The surface this binder covers combines strands, loops and short stretches of helix, with nonpolar side chains lying among charged ones. It belongs to a DUF1059 domain-containing protein from the PVC group.

Target sequence, possibly one domain of the protein: MNATFGGRRTEREMTMSNLNVQLCPETGICSIVKADGHKIDLMPDEVNALRDAAGDQEAIRNALAEVDPDFAGGLEPGEIAQVSKRLK

Starting design, a helical minibinder of 92 residues: SLEEEKREANLQLEKLVGNLIIAMAQADYKTAKRYKKEIESFIPKVGKQSARIIKFFLEQVEKAIGAELSEKERKEAVKFFQSALQILKNSN

Predicted complex (target, then binder):
């Protein structure tokens, strides 16, 4: 919803808010969807690798790139921080 | 078409996974192993993400068959498997 003056430009700048991060408590699988619809599913050992890499943006990007390099390469630093925060 | 064939393979895979889960719920591990082999034949026919989910699922099935699960533990494992099937459906 674009309620503020200039809000459309803010939406196009894509700062932090459009990742959908869903952790399944039953399986431990984490699904991450970018605003453009690009999706990655992480198995529990991959989720644990990301938790172990928390606080190291390049380690998180590298761990995601092992699964899908195009997904990882397109992430902004703020999005990487969002992934780390969500997986705590 | 190729897209229709891929969709039909995904739907058949989902059915086979559901049948495996029913077999696991019944502790019918002979039937579950038969479905496991059939599901494995679909791995080359589905997308990369679905294949990764299926490989993880089948690994957990083998662990559950090899464990001496109580009836209570088996019911919890079935909940796990049902959740994994839903994620597969969402990835297809």
């Amino acid at each position: 919803m674009n309620a503020t003056f200039g809000g459309r430009r803010t939406e196009r700048e894509m700062t932090m808010s459009n990742l959908n991060v869903q952790l399944c408590p039953e399986t431990g699988i984490c699904s991450i969807v970018k605003a453009d619809g690009h999706k990655i599913d992480l198995m529990p050992d991959e989720v644990n690798a990301l938790r172990d890499a928390a606080g190291d943006q390049e380690a998180i990007r590298n761990a995601l790139a092992e699964v899908d390099p195009d997904f990882a390469g397109g992430l902004e630093p703020g999005e990487i921080a969002q992934v780390s925060k969500r997986l705590k | 078409s190729l897209e229709e064939e891929k969709r039909e393979a995904n739907l058949q895979l989902e059915k086979l996974v559901g049948n495996l889960i029913i077999a696991m719920a019944q502790a019918d591990y002979k039937t579950a192993k038969r479905y496991k082999k059939e599901i494995e034949s679909f791995i080359p026919k589905v997308g990369k993400q679905s294949a990764r989910i299926i490989k993880f699922f089948l690994e957990q099935v083998e662990k559950a068959i090899g464990a001496e699960l109580s009836e209570k533990e088996r019911k919890e494992a079935v909940k796990f498997f049902q959740s994994a099937l839903q994620i597969l459906k969402n990835s297809n």

All structures and binding outcomes here are computed predictions, not measurements. Each variant mutates the template, meaning the best binder so far. Residues belong to the binder unless marked as the target's.

Gln26 in helix 1 has no steady target contact, while Ser83 in helix 4 rests against target Glu26. If we swap in p.Gln26Leu and p.Ser83Tyr, does the predicted hold change?

Result: Yes, it weakens. Leu26 makes no steady contact, Tyr83 still meets target Glu26, and Arg52 gains contact with target Val67. These contacts do not explain the loss.

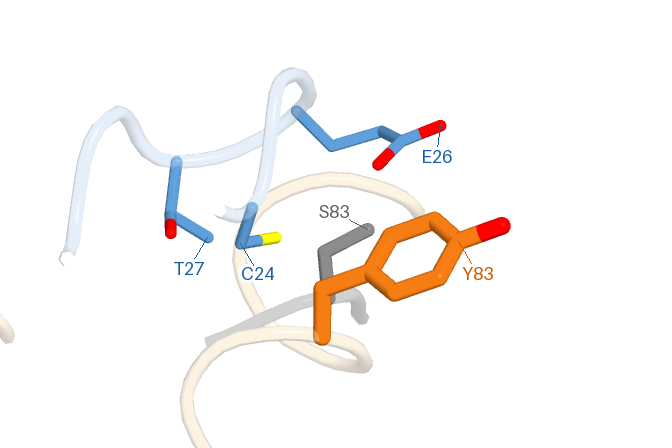
Position 83 in p.Ser83Tyr, with the old side chain gray, the new one orange, and target Cys24, Glu26 and Thr27 blue. Only one of the repeated predictions is pictured each time, with dashes for its possible hydrogen bonds; the text counts only contacts that most of the models share.

Ile87 in helix 4 sits against target Cys24 and Ile29. Does p.Ile87Trp retain, exceed or fall short of the template's predicted binding?

Result: It falls short. Trp87 keeps both contacts, adds target Gln22, Cys30 and Ser31, and hydrogen-bonds to target Asp41. The large ring may fit these strands awkwardly despite touching more of them.

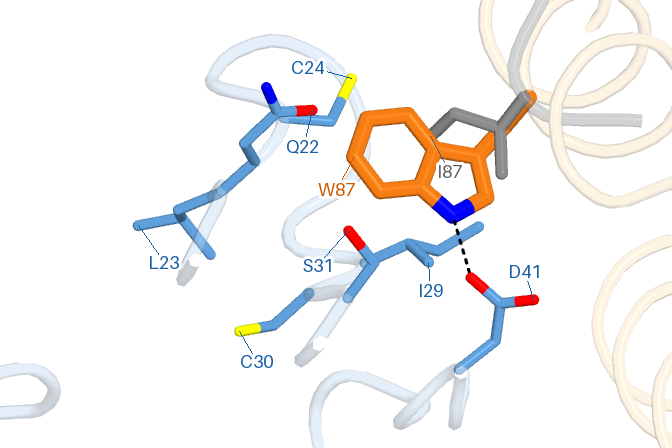
Mutation p.Ile87Trp beside target Gln22, Cys24, Ile29, Ser31 and Asp41.

In helix 3, Gln49 grazes target Lys39, Ile40 and Asp41, while Arg52 hydrogen-bonds to the target's Asp41 backbone and forms a salt bridge with its Glu46. With p.Gln49Lys and p.Arg52Ile, would we predict a poorer binder?

Result: Yes, a far poorer one, with no reliable placement on the target. Losing arginine's polar contacts is a plausible cause, although lysine may contribute.

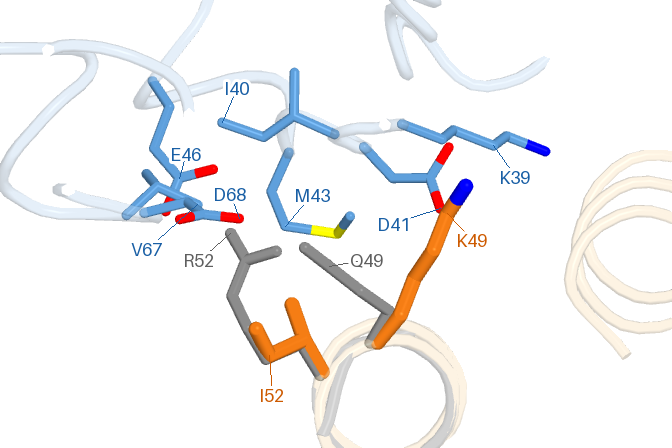
Mutations p.Gln49Lys and p.Arg52Ile, overlaid on the earlier pose near target Lys39, Asp41 and Glu46.

Arg52 links to target Asp41 and Glu46, and Phe80 in helix 4 leans on target Glu26 and Thr27. Do p.Arg52Leu and p.Phe80His alter the modelled hold?

Result: Yes, it drops sharply, leaving the bound arrangement uncertain. Leucine cannot form the salt bridge, which again suggests that Arg52 matters, but neither mutation is tested alone.

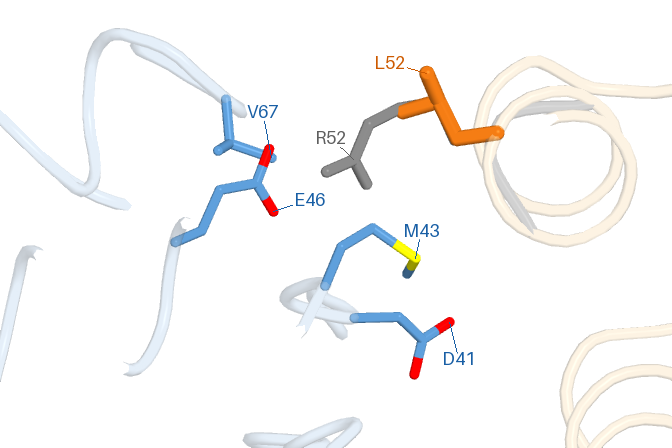
Mutation p.Arg52Leu, overlaid on the earlier pose near target Asp41 and Glu46.

Ser83 touches target Glu26. Does p.Ser83Arg match, beat or trail the template in predicted binding?

Result: It trails. Arg83 touches target Glu26 without forming a salt bridge, and Gln49 gains a hydrogen bond to the target's Asp41 backbone. The cause of the decline is unclear, but neighbouring opposite charges evidently need not pair.

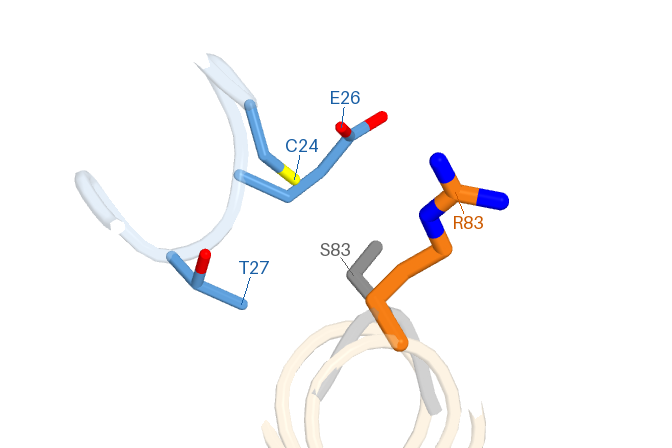
Mutation p.Ser83Arg beside target Cys24, Glu26 and Thr27.

Gln49 only brushes target Lys39, Ile40 and Asp41. Suppose p.Gln49Asn were present: would predicted binding be poorer?

Result: No, better, and this variant becomes the template. Asn49 settles against target Asp41, hydrogen-bonding to both its backbone and its side chain, while Arg52 gains contact with target Val67. Being one carbon shorter probably puts the amide where it can meet this strand.

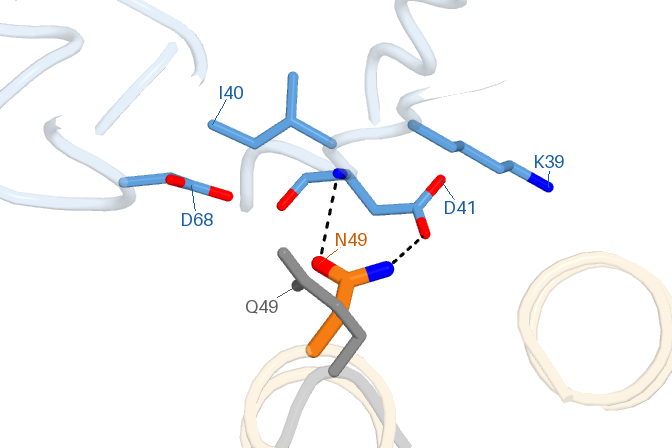
Mutation p.Gln49Asn beside target Lys39, Ile40 and Asp41.

Phe80 lies against target Glu26 and Thr27, and Asn90 in helix 4 makes a backbone hydrogen bond with target Lys39. If we introduce p.Phe80Asn and p.Asn90Tyr, does the predicted hold differ?

Result: Yes, it is much weaker. Asn80 keeps only target Glu26, and Tyr90 scarcely reaches target Lys39, losing the hydrogen bond. Either loss could be responsible.

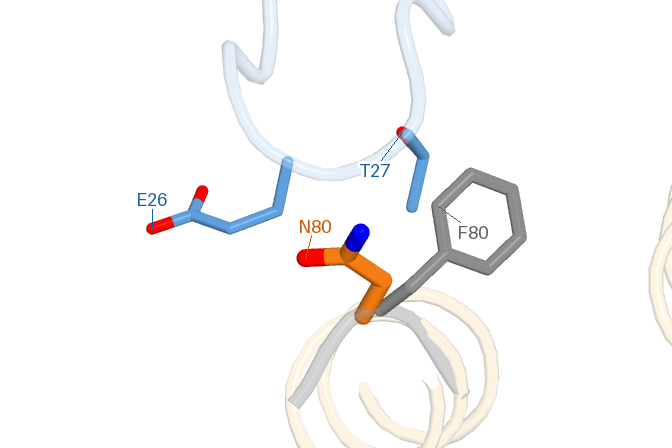
Mutation p.Phe80Asn beside target Glu26 and Thr27.

Ile53 in helix 3 contacts target Asp41. Does p.Ile53Leu retain, exceed or fall short of the template's computed binding?

Result: It exceeds it and is carried forward. Leu53 keeps that contact and also reaches target Ile29 and Met43. Moving the branch farther from the backbone seems to suit this nonpolar patch.

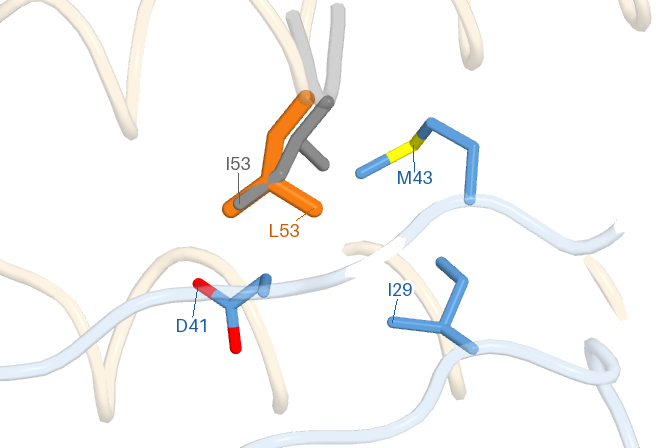
Mutation p.Ile53Leu beside target Ile29, Asp41 and Met43.

Lys48 in helix 3 skims target Val67, and Ser91 in helix 4 hydrogen-bonds to target Asp41. Would p.Lys48Ala with p.Ser91Glu be expected to make a poorer binder?

Result: Yes, a poorer one. Ala48 has no steady contact, and Glu91 forms a salt bridge with target Lys39 but lies near the negative target Asp41. Asn49 gains a bond to the target's Lys39 backbone while losing its packing and side-chain bond with target Asp41, and Asn90 loses its backbone bond. Repulsion may unsettle this network, though the mutations are not separated.

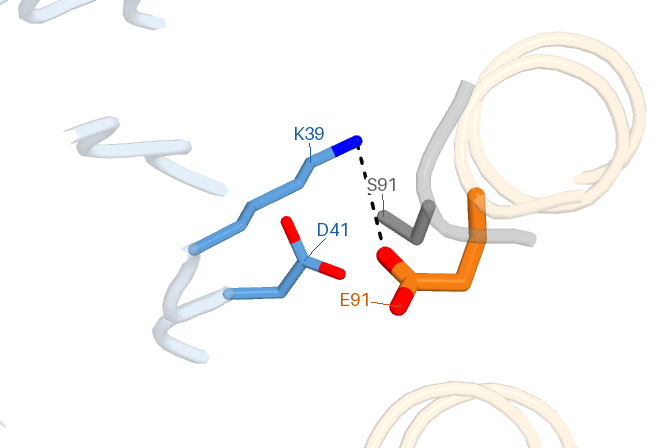
Mutation p.Ser91Glu beside target Lys39 and Asp41.

Ser83 sits against target Glu26. If we swap in p.Ser83His, does the modelled binder hold on any differently?

Result: Not really, so the template stays. His83 meets the same residue and appears to be tolerated without adding anything.

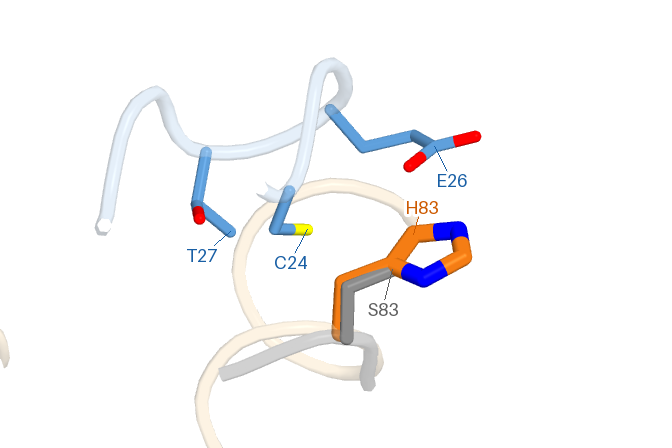
Mutation p.Ser83His beside target Cys24, Glu26 and Thr27.

Phe56 in helix 3 covers target Ile29, Met43 and Pro44. Does p.Phe56Asp preserve, raise or lower predicted binding?

Result: It lowers it greatly, and no dependable bound structure emerges. A short, charged side chain probably cannot cover this nonpolar patch, and is costly to remove from water.

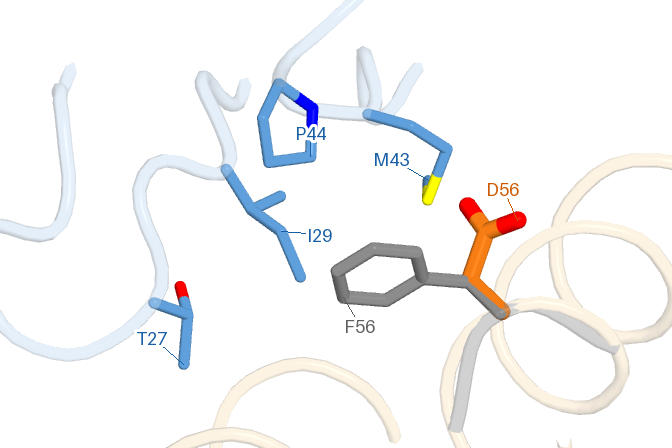
Mutation p.Phe56Asp, overlaid on the earlier pose near target Ile29, Met43 and Pro44.

Suppose instead that p.Phe56Tyr replaced the ring lying on target Ile29, Met43 and Pro44. Would predicted binding suffer?

Result: No, it is about as good, and the template keeps Phe56. Tyr56 touches the same residues, suggesting that the ring does the work and the hydroxyl adds little.

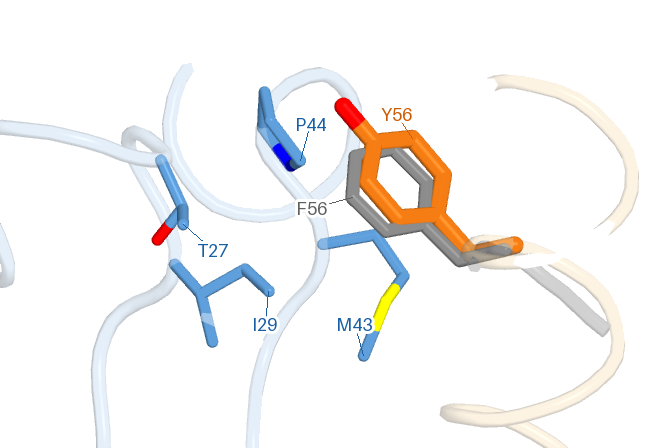
Mutation p.Phe56Tyr beside target Ile29, Met43 and Pro44.

Leu53 contacts target Ile29, Asp41 and Met43, and Ser83 contacts target Glu26. Do p.Leu53Ile and p.Ser83His change the computed hold?

Result: Yes, it loosens. Ile53 keeps only target Asp41, while His83 still meets target Glu26. Since p.Ser83His alone is neutral, the lost nonpolar packing at position 53 is the likely cause.

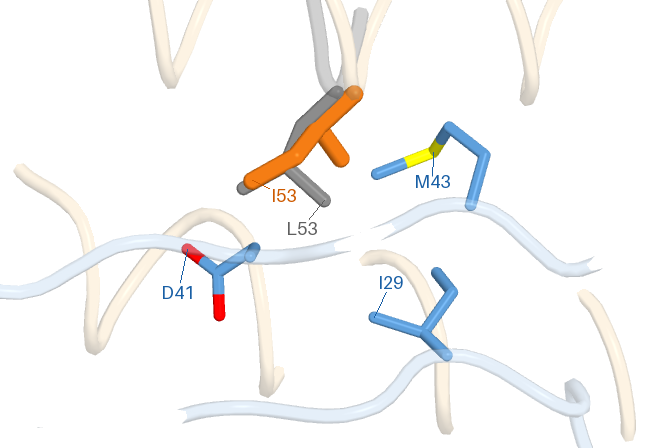
Mutation p.Leu53Ile beside target Ile29, Asp41 and Met43.

Asn90 has a backbone hydrogen bond with target Lys39. Does p.Asn90Phe retain, exceed or fall short of the template's predicted binding?

Result: It retains it and is not adopted. Phe90 keeps the bond and rests on target Val33 and Lys39. The backbone interaction may matter more here than extra packing.

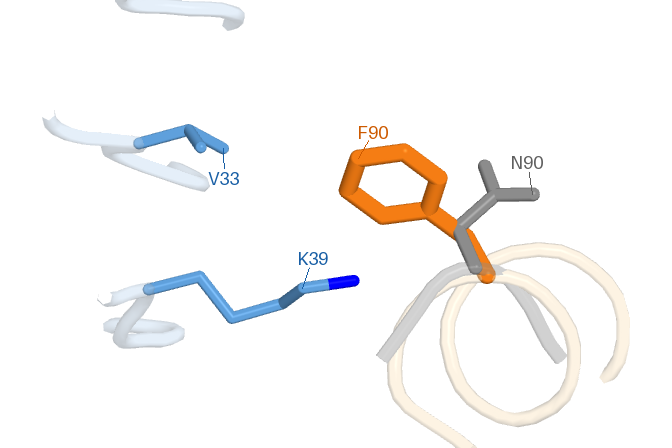
Mutation p.Asn90Phe beside target Val33 and Lys39.

Arg52 engages target Asp41, Glu46 and Val67, and Phe56 covers target Ile29, Met43 and Pro44. With p.Arg52Gln and p.Phe56Leu, would we expect a poorer binder?

Result: Yes, a much poorer one, which cannot be placed reliably. Both a positive charge and an aromatic ring disappear, and either could account for the drop.

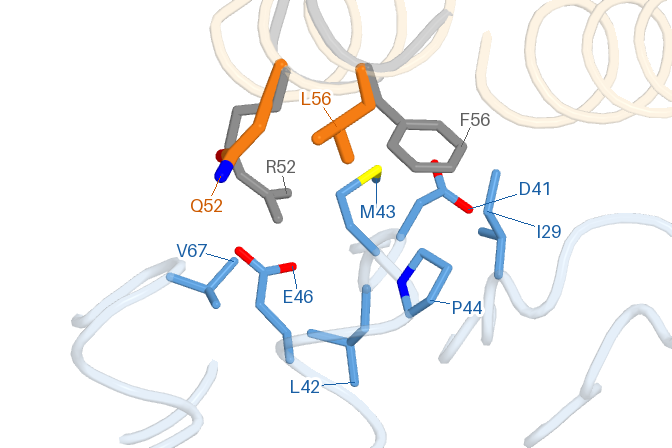
Mutations p.Arg52Gln and p.Phe56Leu, overlaid on the earlier pose near target Ile29, Asp41, Met43 and Glu46.

Ile87 nestles against target Cys24 and Ile29. If we introduce p.Ile87Ala, does the predicted hold change?

Result: Yes, it weakens greatly. Ala87 only grazes target Ile29, its methyl group apparently too small to cover the nonpolar strand surface.

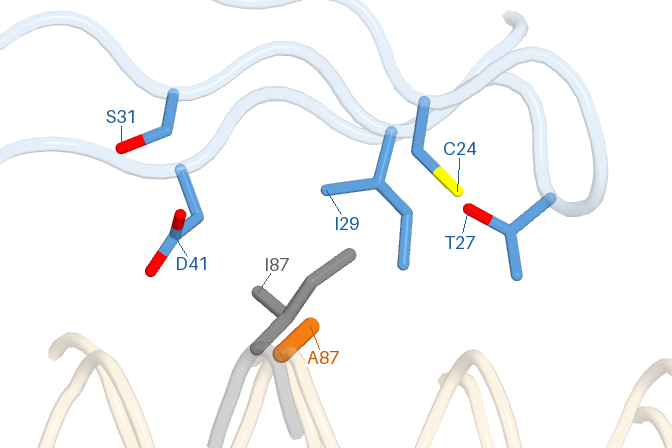
Mutation p.Ile87Ala beside target Cys24 and Ile29.

At the same contact with target Cys24 and Ile29, does p.Ile87Glu match, beat or trail the template in modelled binding?

Result: It trails far behind. Glu87 still touches target Ile29, but loses target Cys24 and approaches target Asp41. Reduced packing and repulsion between the acids probably combine.

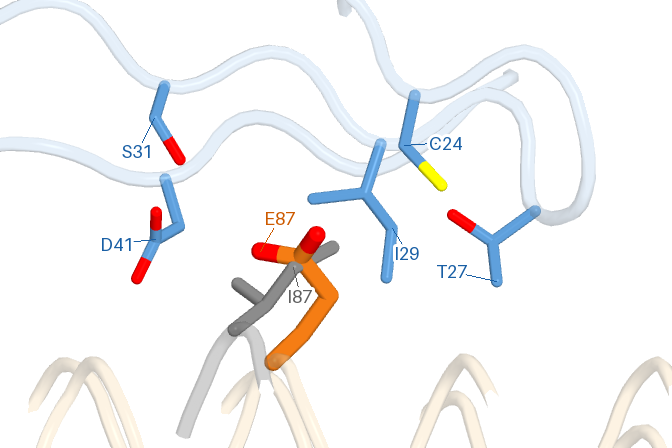
Mutation p.Ile87Glu beside target Cys24, Ile29 and Asp41.

Phe56 lies on target Ile29, Met43 and Pro44, while Ala84 in helix 4 just brushes target Thr27. Suppose p.Phe56Trp and p.Ala84Ile were present: would predicted binding be poorer?

Result: No, better, and both enter the template. Trp56 covers the same residues, and Ile84 lightly touches target Thr27 and Ile29. Leu53 loses contact with target Ile29 and Asp41, as does Ser83 with target Glu26. Larger nonpolar side chains may fill the interface better, but neither mutation can take the credit alone.

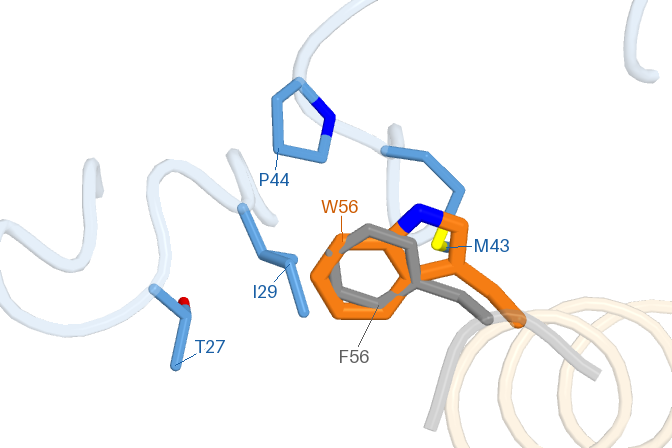
Mutation p.Phe56Trp beside target Thr27, Ile29, Met43 and Pro44.

In this template, Ile87 still meets target Cys24 and Ile29. Does p.Ile87Ala alter the predicted hold here?

Result: Yes, it is again far weaker. Ala87 makes only glancing contact with target Ile29, so Trp56 and Ile84 apparently cannot compensate.

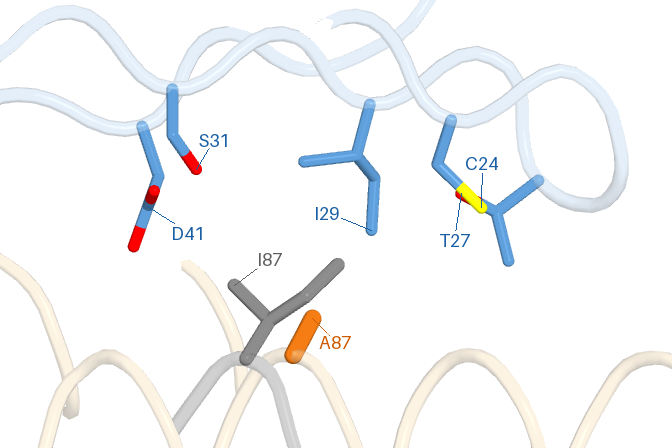
Mutation p.Ile87Ala beside target Cys24, Thr27 and Ile29.

The best design overall carries p.Gln49Asn, p.Ile53Leu, p.Phe56Trp and p.Ala84Ile. It is predicted to bind far better than the starting design, with a confidently modelled interface.

Final sequence: SLEEEKREANLQLEKLVGNLIIAMAQADYKTAKRYKKEIESFIPKVGKNSARLIKWFLEQVEKAIGAELSEKERKEAVKFFQSILQILKNSN

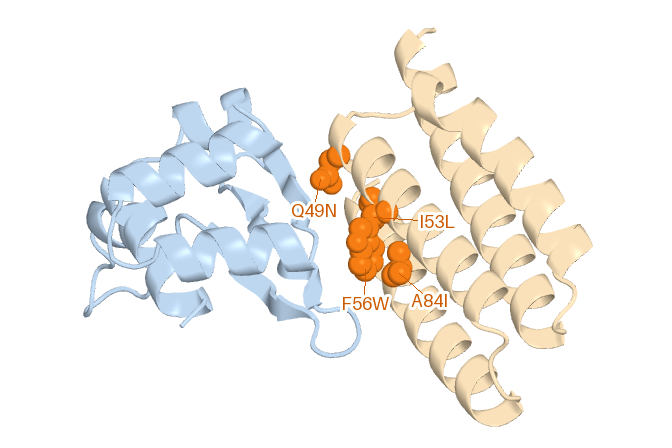
The final complex, with the target pale blue, the binder pale orange, and side chains that differ from the start as orange spheres.

The predictions favor a binder whose helices 3 and 4 cover the target's nonpolar patch and satisfy the polar groups beside it. For packing, they favor an aromatic ring at position 56 over target Ile29, Met43 and Pro44, leucine at 53 against target Met43, and isoleucine at 87 on target Cys24 and Ile29. Trp56 with Ile84 does best, and Phe80, against target Thr27, seems worth keeping, although it is changed only alongside other mutations.

For polar contacts, they favor a short amide at 49 bonding to target Asp41. Paired mutations also support keeping Arg52, which links the target's Asp41 backbone and Glu46, and Ser91, which finally bonds to target Lys39 and Asp41. Position 90 accepts asparagine or phenylalanine, both preserving the backbone bond, while enlarging Ser83 brings no gain. The predictions argue against acidic side chains on the nonpolar patch or near target Asp41, and against making position 87 much smaller or much larger.